The target is an insertion element IS402-like domain-containing protein from Streptomyces, possibly just one domain of it: MEALARRLVPDAMWAAAGPLLPDRRPRPQGGGRAAADARAVLVAVVYVVTSGCAWQHLPPSFGVSVPTAHRWFTRWTGADLWRNLCEATSHDPALADWTRAIQECAARRVHT

The starting binder is a nanobody (VHH): QVQLQESGGGLVQAGGSLRLSCAASGSIISNAIAGWYRQAPGKQREFVAISFIVLIDYAGSVKGRFTISRDNAKNTVYLQMNSLEPEDTAVYYCNVLRGNAEYWGQGTQVTVSA

Co-folded model of the target and the binder:
Amino acid sequence: MEALARRLVPDAMWAAAGPLLPDRRPRPQGGGRAAADARAVLVAVVYVVTSGCAWQHLPPSFGVSVPTAHRWFTRWTGADLWRNLCEATSHDPALADWTRAIQECAARRVHT
Amino acid sequence: QVQLQESGGGLVQAGGSLRLSCAASGSIISNAIAGWYRQAPGKQREFVAISFIVLIDYAGSVKGRFTISRDNAKNTVYLQMNSLEPEDTAVYYCNVLRGNAEYWGQGTQVTVSA
């Protein structure tokens, strides 16, 4: 699973995504591990969105709950993360192809 | 019951080539993460290659020598292995992840002699 996580969200993609994420200080609790959790959540969201599976089919091995992954997908989509990530990765052709595929899948998921 | 069957392994001299095949008994390849892993005796199973949509990637040790591909019409995933070295000797496993369903083949032995 560690190897798969690194291939779904490579280090360079995470470096581009980090500055684009909404403020991770939710009012109900402090997230001292917010950055580490955010990357794991991004991996889980990317998997579900690109695989087209139902949210309840998120493999437990990703270490992220279904409600958490779904909630952050909704928040990130509302913050236009997927388009911004495409723009931030446009200089790297391999990343650009992958982030464009993610954006297209995310857009289809919202409209279904 | 979907099953994965690897084939194409065998004995080859260093510098040679082999093409591994992984045939699925059902239509599960086109929308799934397909990958190859290998395990040498006494070592942990290690990642070799992955194919998912436009995402194709390799372990650093095989990049430039191995090529993963798929044929959706035949429900088959391939691993073309070129410039083989003795260090590539291992049992090679096909892996498919579709939703929360994970499938593994039984493996095919690849032996590269000096």

The site is largely helical. It includes the target's L4, R7 and L8 near the N-terminus, Y47, T50 and S51 further along, and D97 and W98 near the C-terminus, along with H57 and the loop residue P59. At the start, the binder's CDR2 lies across R7, L8, T50 and W98, its CDR1 touches L4 and Y47, and its CDR3 reaches Y47, H57 and P59. Residues are numbered sequentially along each chain, not by an antibody scheme.

Every structure and every effect on binding here is computed, a model's judgment of the interface rather than a measurement. Each step alters the parent sequence, meaning the best design up to that point, and is compared with it.

Step 1 changes L to G at position 55, in CDR2, and predicted affinity is much lower. The leucine rests against the target's L8 and W98, whereas the glycine variant cannot be placed on the target with confidence. Glycine has no side chain to cover these hydrophobic residues and also loosens the backbone, either of which could explain the loss. L55 stays.

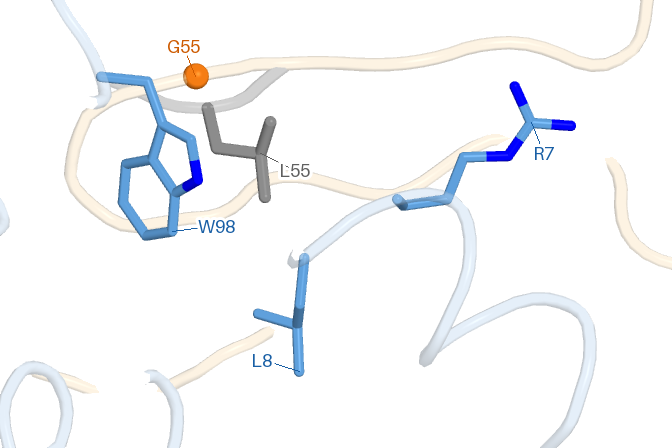
L to G at position 55, laid onto the parent's pose near the target's R7, L8 and W98, with the old side chain gray, the new one orange and target residues blue. Each close-up shows one of several predicted models, with close polar atoms joined by dashes; the description keeps to bonds found in a majority of the models.

Step 2 changes N to D at position 100, in CDR3, and predicted affinity is about the same. Both residues touch the target's H57 and P59 and make a backbone-to-backbone hydrogen bond with H57. Aspartate, similar in shape but negatively charged, adds another hydrogen bond to H57. That brings no clear gain here, so the parent sequence keeps N100.

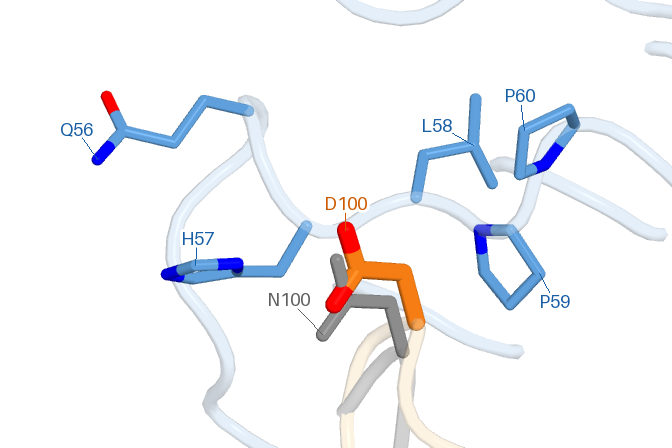
N to D at position 100, beside the target's H57 and P59.

Step 3 changes I to V at position 33, in CDR1, and the design is more likely to bind, by the model. Isoleucine touches the target's L4 and Y47. Valine, one carbon smaller, keeps only L4, but the binder's I50 now reaches L4 too. A smaller side chain may let the neighboring surfaces settle closer together. V33 enters the parent sequence.

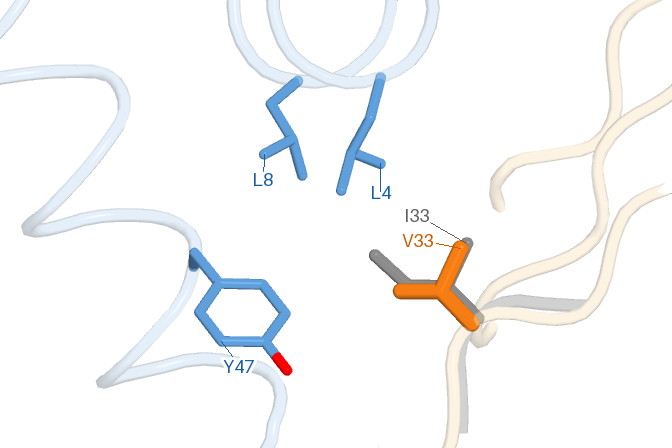
I to V at position 33, with the target's L4, L8 and Y47.

Step 4 changes L to F at position 97, in CDR3, and predicted affinity drops sharply. Leucine lies against the target's Y47, while phenylalanine touches M1 and P59 as well. Touching more residues is not the same as fitting better, and the rigid ring may be too bulky for this space. The change is dropped.

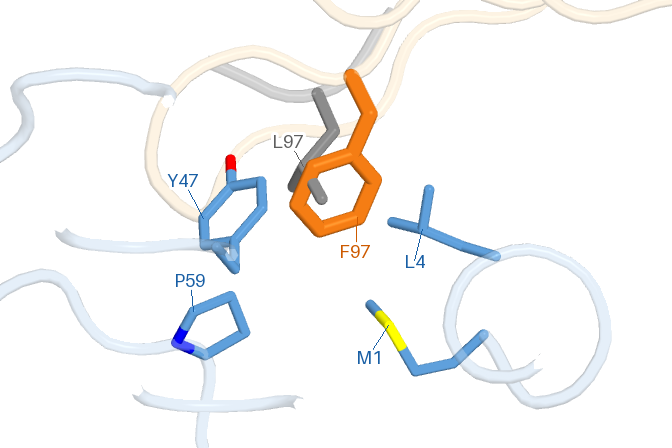
L to F at position 97, among the target's M1, L4, Y47 and P59.

Step 5 changes L to P at position 97, leaving the design far less likely to bind, by the model. Where leucine meets the target's Y47, the proline variant has no reliable bound position at all. Proline has less reach, lacks a backbone NH and restricts the chain, so it may distort the base of CDR3. L97 remains.

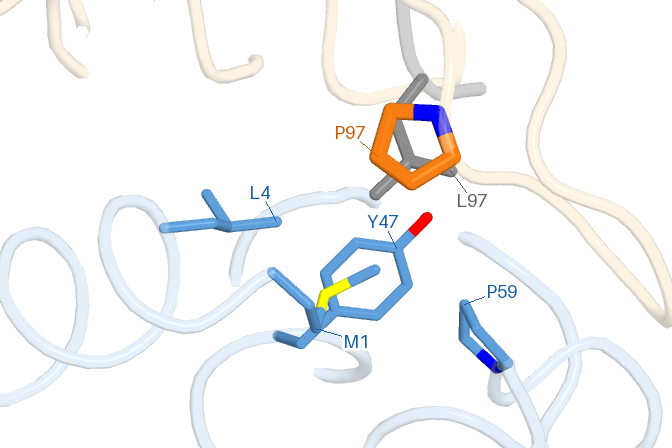
L to P at position 97, with the target's M1, L4, Y47 and P59.

Step 6 changes F to H at position 52, in CDR2, and predicted affinity is far lower. Phenylalanine nestles among the target's L8, T50, S51 and W98, and with histidine the model finds no convincing complex. Histidine is also aromatic, but it is smaller and its nitrogens need hydrogen-bond partners, probably a poor match for a spot flanked by leucine and tryptophan. F52 is retained.

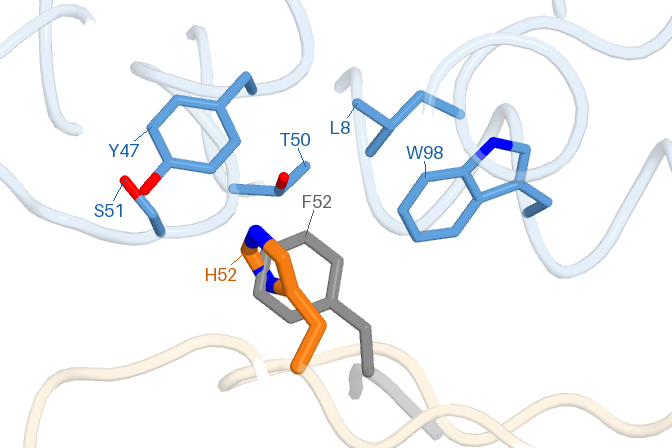
F to H at position 52, among the target's L8, Y47, T50, S51 and W98.

Step 7 changes N to D at position 100, now alongside V33, and predicted affinity is higher. As in step 2, aspartate preserves the backbone hydrogen bond and the contacts with the target's H57 and P59, and adds a hydrogen bond to H57. That bond may help, but it does not explain why the two outcomes differ, so the benefit may depend on the surrounding sequence. D100 is carried forward.

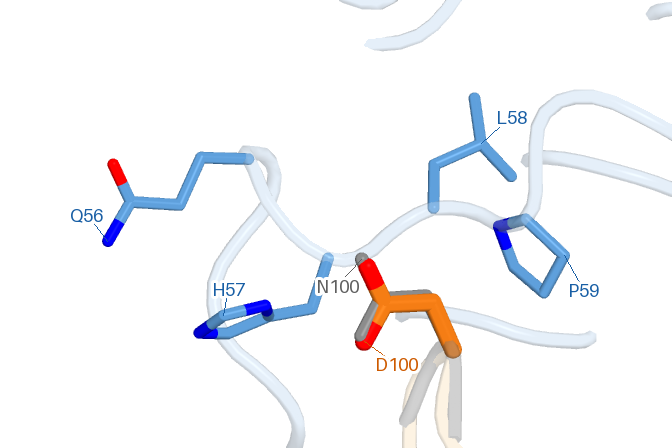
N to D at position 100, next to the target's Q56, H57, L58 and P59.

Step 8 changes L to I at position 97, with little effect on predicted affinity. The side chain trades its contact with the target's Y47 for one with M1. Isoleucine matches leucine in size and hydrophobicity, which may be why it is tolerated where phenylalanine and proline are not. The parent sequence keeps leucine.

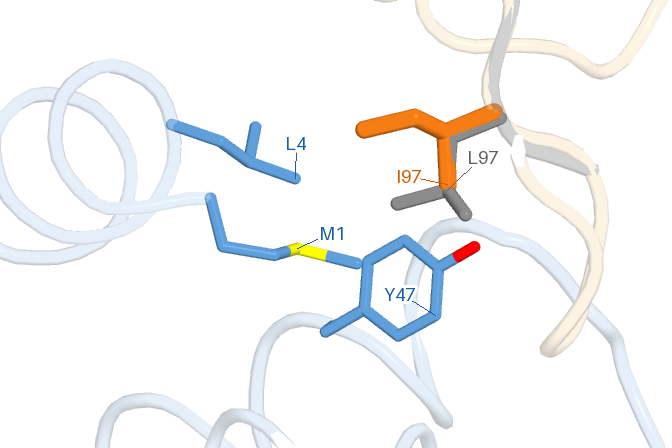
L to I at position 97, near the target's M1, L4 and Y47.

Step 9 changes A to V at position 34, in CDR1, and the design is about as likely to bind as before, by the model. Neither side chain makes lasting contact with the target, so the added bulk seems to have little to act on. The change is not kept.

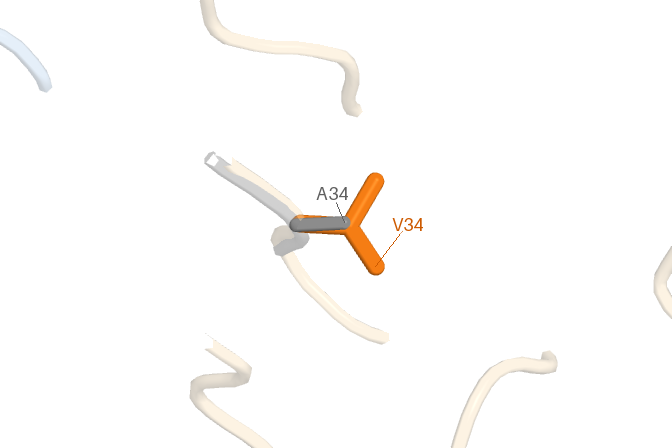
A to V at position 34, with no target residue close enough to draw.

Step 10 changes D to P at position 100, and predicted affinity falls. Proline still touches the target's H57, but the hydrogen bonds to that residue and the contact with P59 are gone. With no backbone NH, no polar side chain and little flexibility, proline probably suits this part of CDR3 poorly. D100 stays.

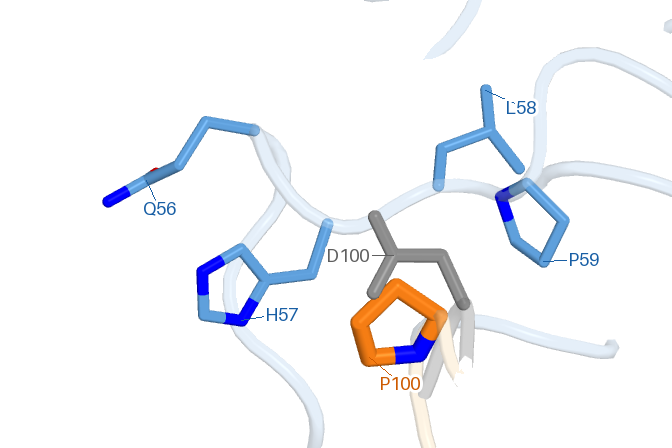
D to P at position 100, beside the target's H57 and P59.

Step 11 changes I to V at position 50, in CDR2, and predicted affinity holds roughly steady. Valine touches the target's L4 and R7 just as isoleucine does, suggesting that the extra carbon is dispensable. The binder's F47 loses touch with the target's A3, and its D57 fits less closely against R7, at no evident cost. The parent sequence is unchanged.

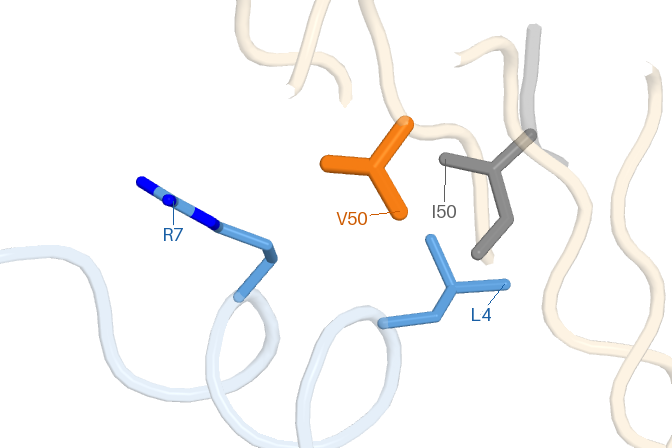
I to V at position 50, against the target's L4 and R7.

Step 12 makes three changes together: S to G at position 30 and A to V at position 34, both in CDR1, and I to L at position 53, in CDR2. The result is more likely to bind, by the model. Position 30 has no stable target contact before or after, V34 just grazes the target's L4, and L53 keeps isoleucine's contact with W98 while giving up T50.

Contacts also shift elsewhere. The binder's V33 gains the target's L8 and Y47, and its framework residue Y37 reaches M1. Meanwhile the binder's F47 loses A3, and its D57 loses both its contact and its salt bridge with R7. The binder may be settling into a better hydrophobic fit, but no single change can be credited, and V34 alone made no difference in step 9. All three are carried forward.

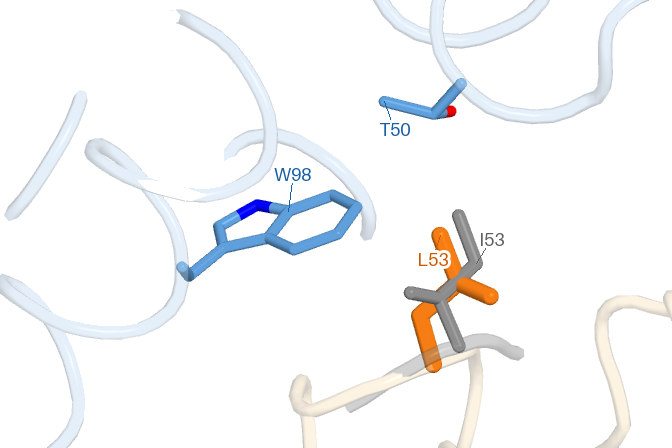
I to L at position 53, near the target's T50 and W98.

Step 13 changes D to P at position 100 in this new parent sequence, and predicted affinity is again lower. Aspartate now only brushes the target's H57 and P59, and proline sits against H57, so lost hydrogen bonds at this position cannot be the whole explanation. The binder gains contacts with A3 and R7, but its V33 loses L8, and its Y37 loses M1 and a hydrogen bond to the backbone of E2. A stiffer loop may shift the whole binder. D100 is kept.

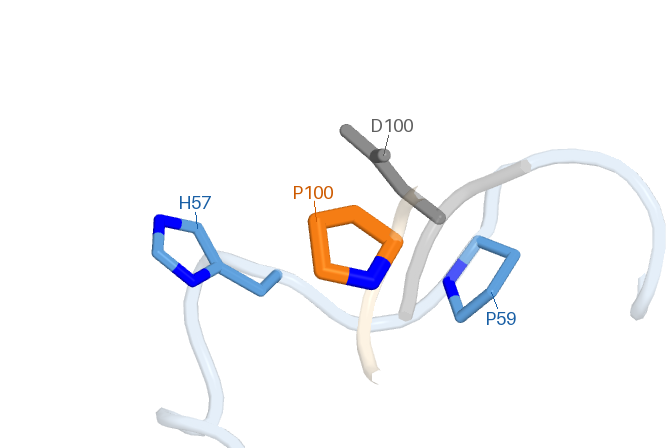
D to P at position 100, with the target's H57 and P59.

Step 14 changes L to I at position 97, and once more predicted affinity hardly moves. Leucine now touches the target's Y47 and F62, while isoleucine touches L4, A5 and Y47. An aliphatic side chain of this size seems to find suitable neighbors either way. L97 remains.

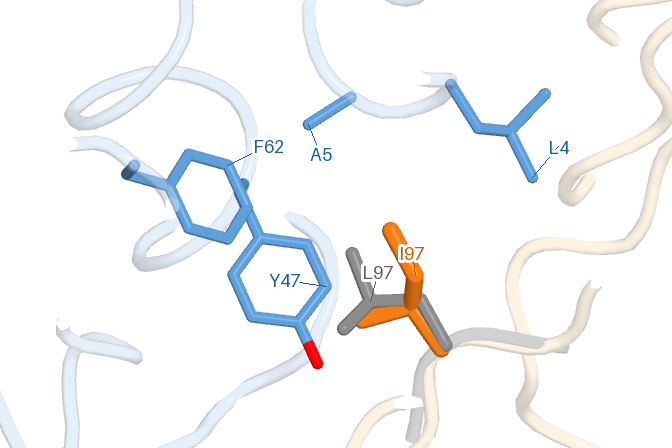
L to I at position 97, among the target's L4, A5, Y47 and F62.

Step 15 changes L to I at position 55, and the design becomes much less likely to bind, by the model. Isoleucine keeps the target's W98 but touches R7 in place of L8. The binder's V33 also loses L8 and its Y37 loses M1, although D100 gains a hydrogen bond to H57. Taken with step 1, this suggests that reaching L8 requires leucine's shape, which branches further from the backbone than isoleucine does. The change is discarded.

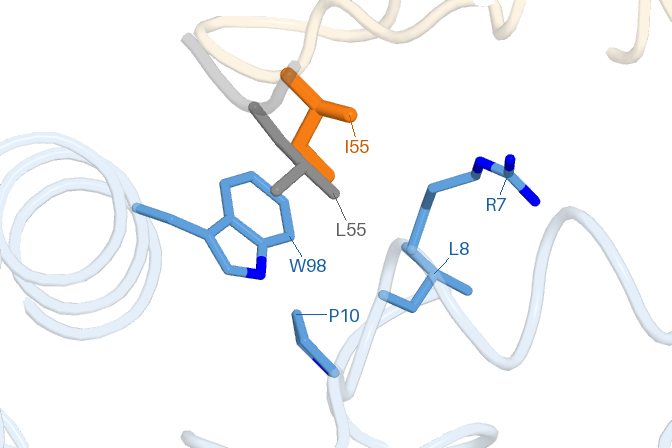
L to I at position 55, with the target's R7, L8, P10 and W98.

Step 16 changes V to M at position 33, and predicted affinity is far lower. Methionine touches the same target residues, L4, L8 and Y47. However, the binder's Y37 loses M1 and its hydrogen bonds to the backbone of E2 and L4, and regaining the D57 salt bridge to R7 and the D100 hydrogen bond to H57 does not compensate. The longer side chain may hold the surfaces apart, consistent with valine also outdoing isoleucine. V33 stays.

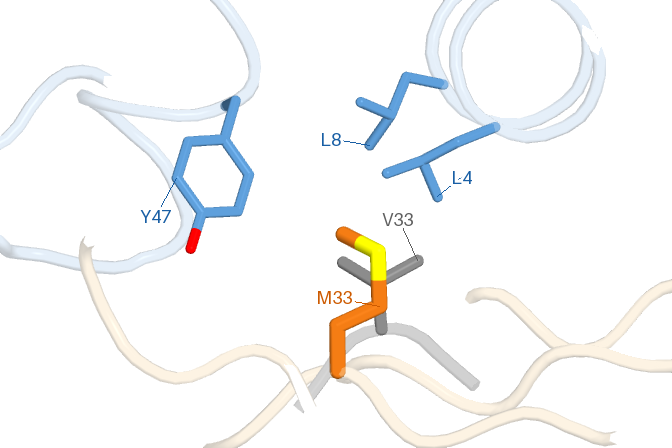
V to M at position 33, against the target's L4, L8 and Y47.

Step 17 changes D to H at position 57, in CDR2, and the design is far less likely to bind, by the model. Aspartate only skims the target's P10, yet the histidine variant has no dependable placement on the target. So slight a contact does not explain the loss, though a negative charge near the target's R7 may matter even without a salt bridge. D57 is retained.

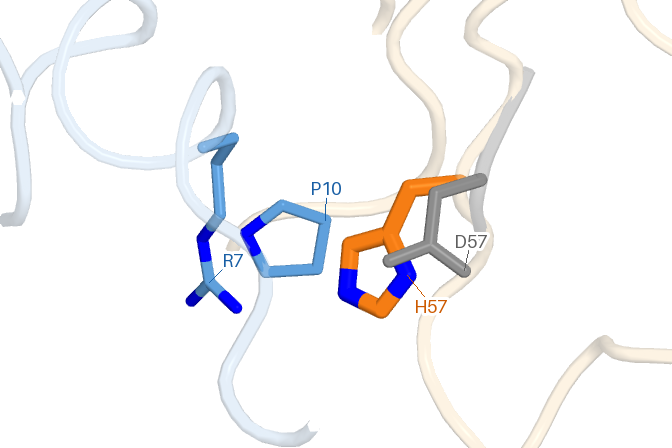
D to H at position 57, laid onto the parent's pose near the target's R7 and P10.

The best design is the one from step 12: QVQLQESGGGLVQAGGSLRLSCAASGSIIGNAVVGWYRQAPGKQREFVAISFLVLIDYAGSVKGRFTISRDNAKNTVYLQMNSLEPEDTAVYYCNVLRGDAEYWGQGTQVTVSA

It differs from the start by G30, V33, V34, L53 and D100. Its predicted affinity is much higher than the starting design's, and the model is confident in its interface.

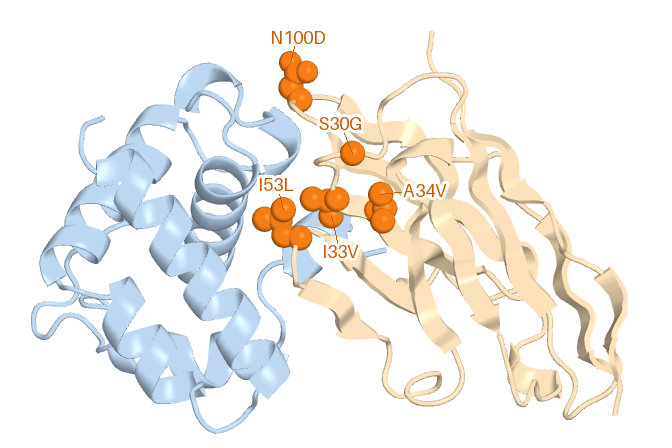
The whole final complex, with the target pale blue, the binder pale orange and the side chains that differ from the start as orange spheres.

For this target, the predictions favor a closely fitted hydrophobic surface over L4, L8, Y47 and W98. The binder's CDR2 covers W98 with F52, L53, V54 and L55. Phenylalanine at 52 and leucine at 55 also meet the target's L8, and they look the hardest of this group to do without. Position 33 does best with compact valine, position 97 accepts leucine or isoleucine, and position 50 accepts isoleucine or valine.

Around that core, the binder's G99 makes a backbone hydrogen bond to the target's Y47. Framework residues, including Y37, R45, F47 and W104, cover the target's M1 and L4, with Y37 hydrogen bonding to the backbone there, though none was varied. Aspartate is favored at binder position 57 and, more tentatively, at 100.

The predictions argue against methionine at binder position 33, histidine at 52 or 57, glycine or isoleucine at 55, phenylalanine at 97, and proline at 97 or 100. They reward side chains of fitting size and shape more consistently than an added contact, hydrogen bond or salt bridge.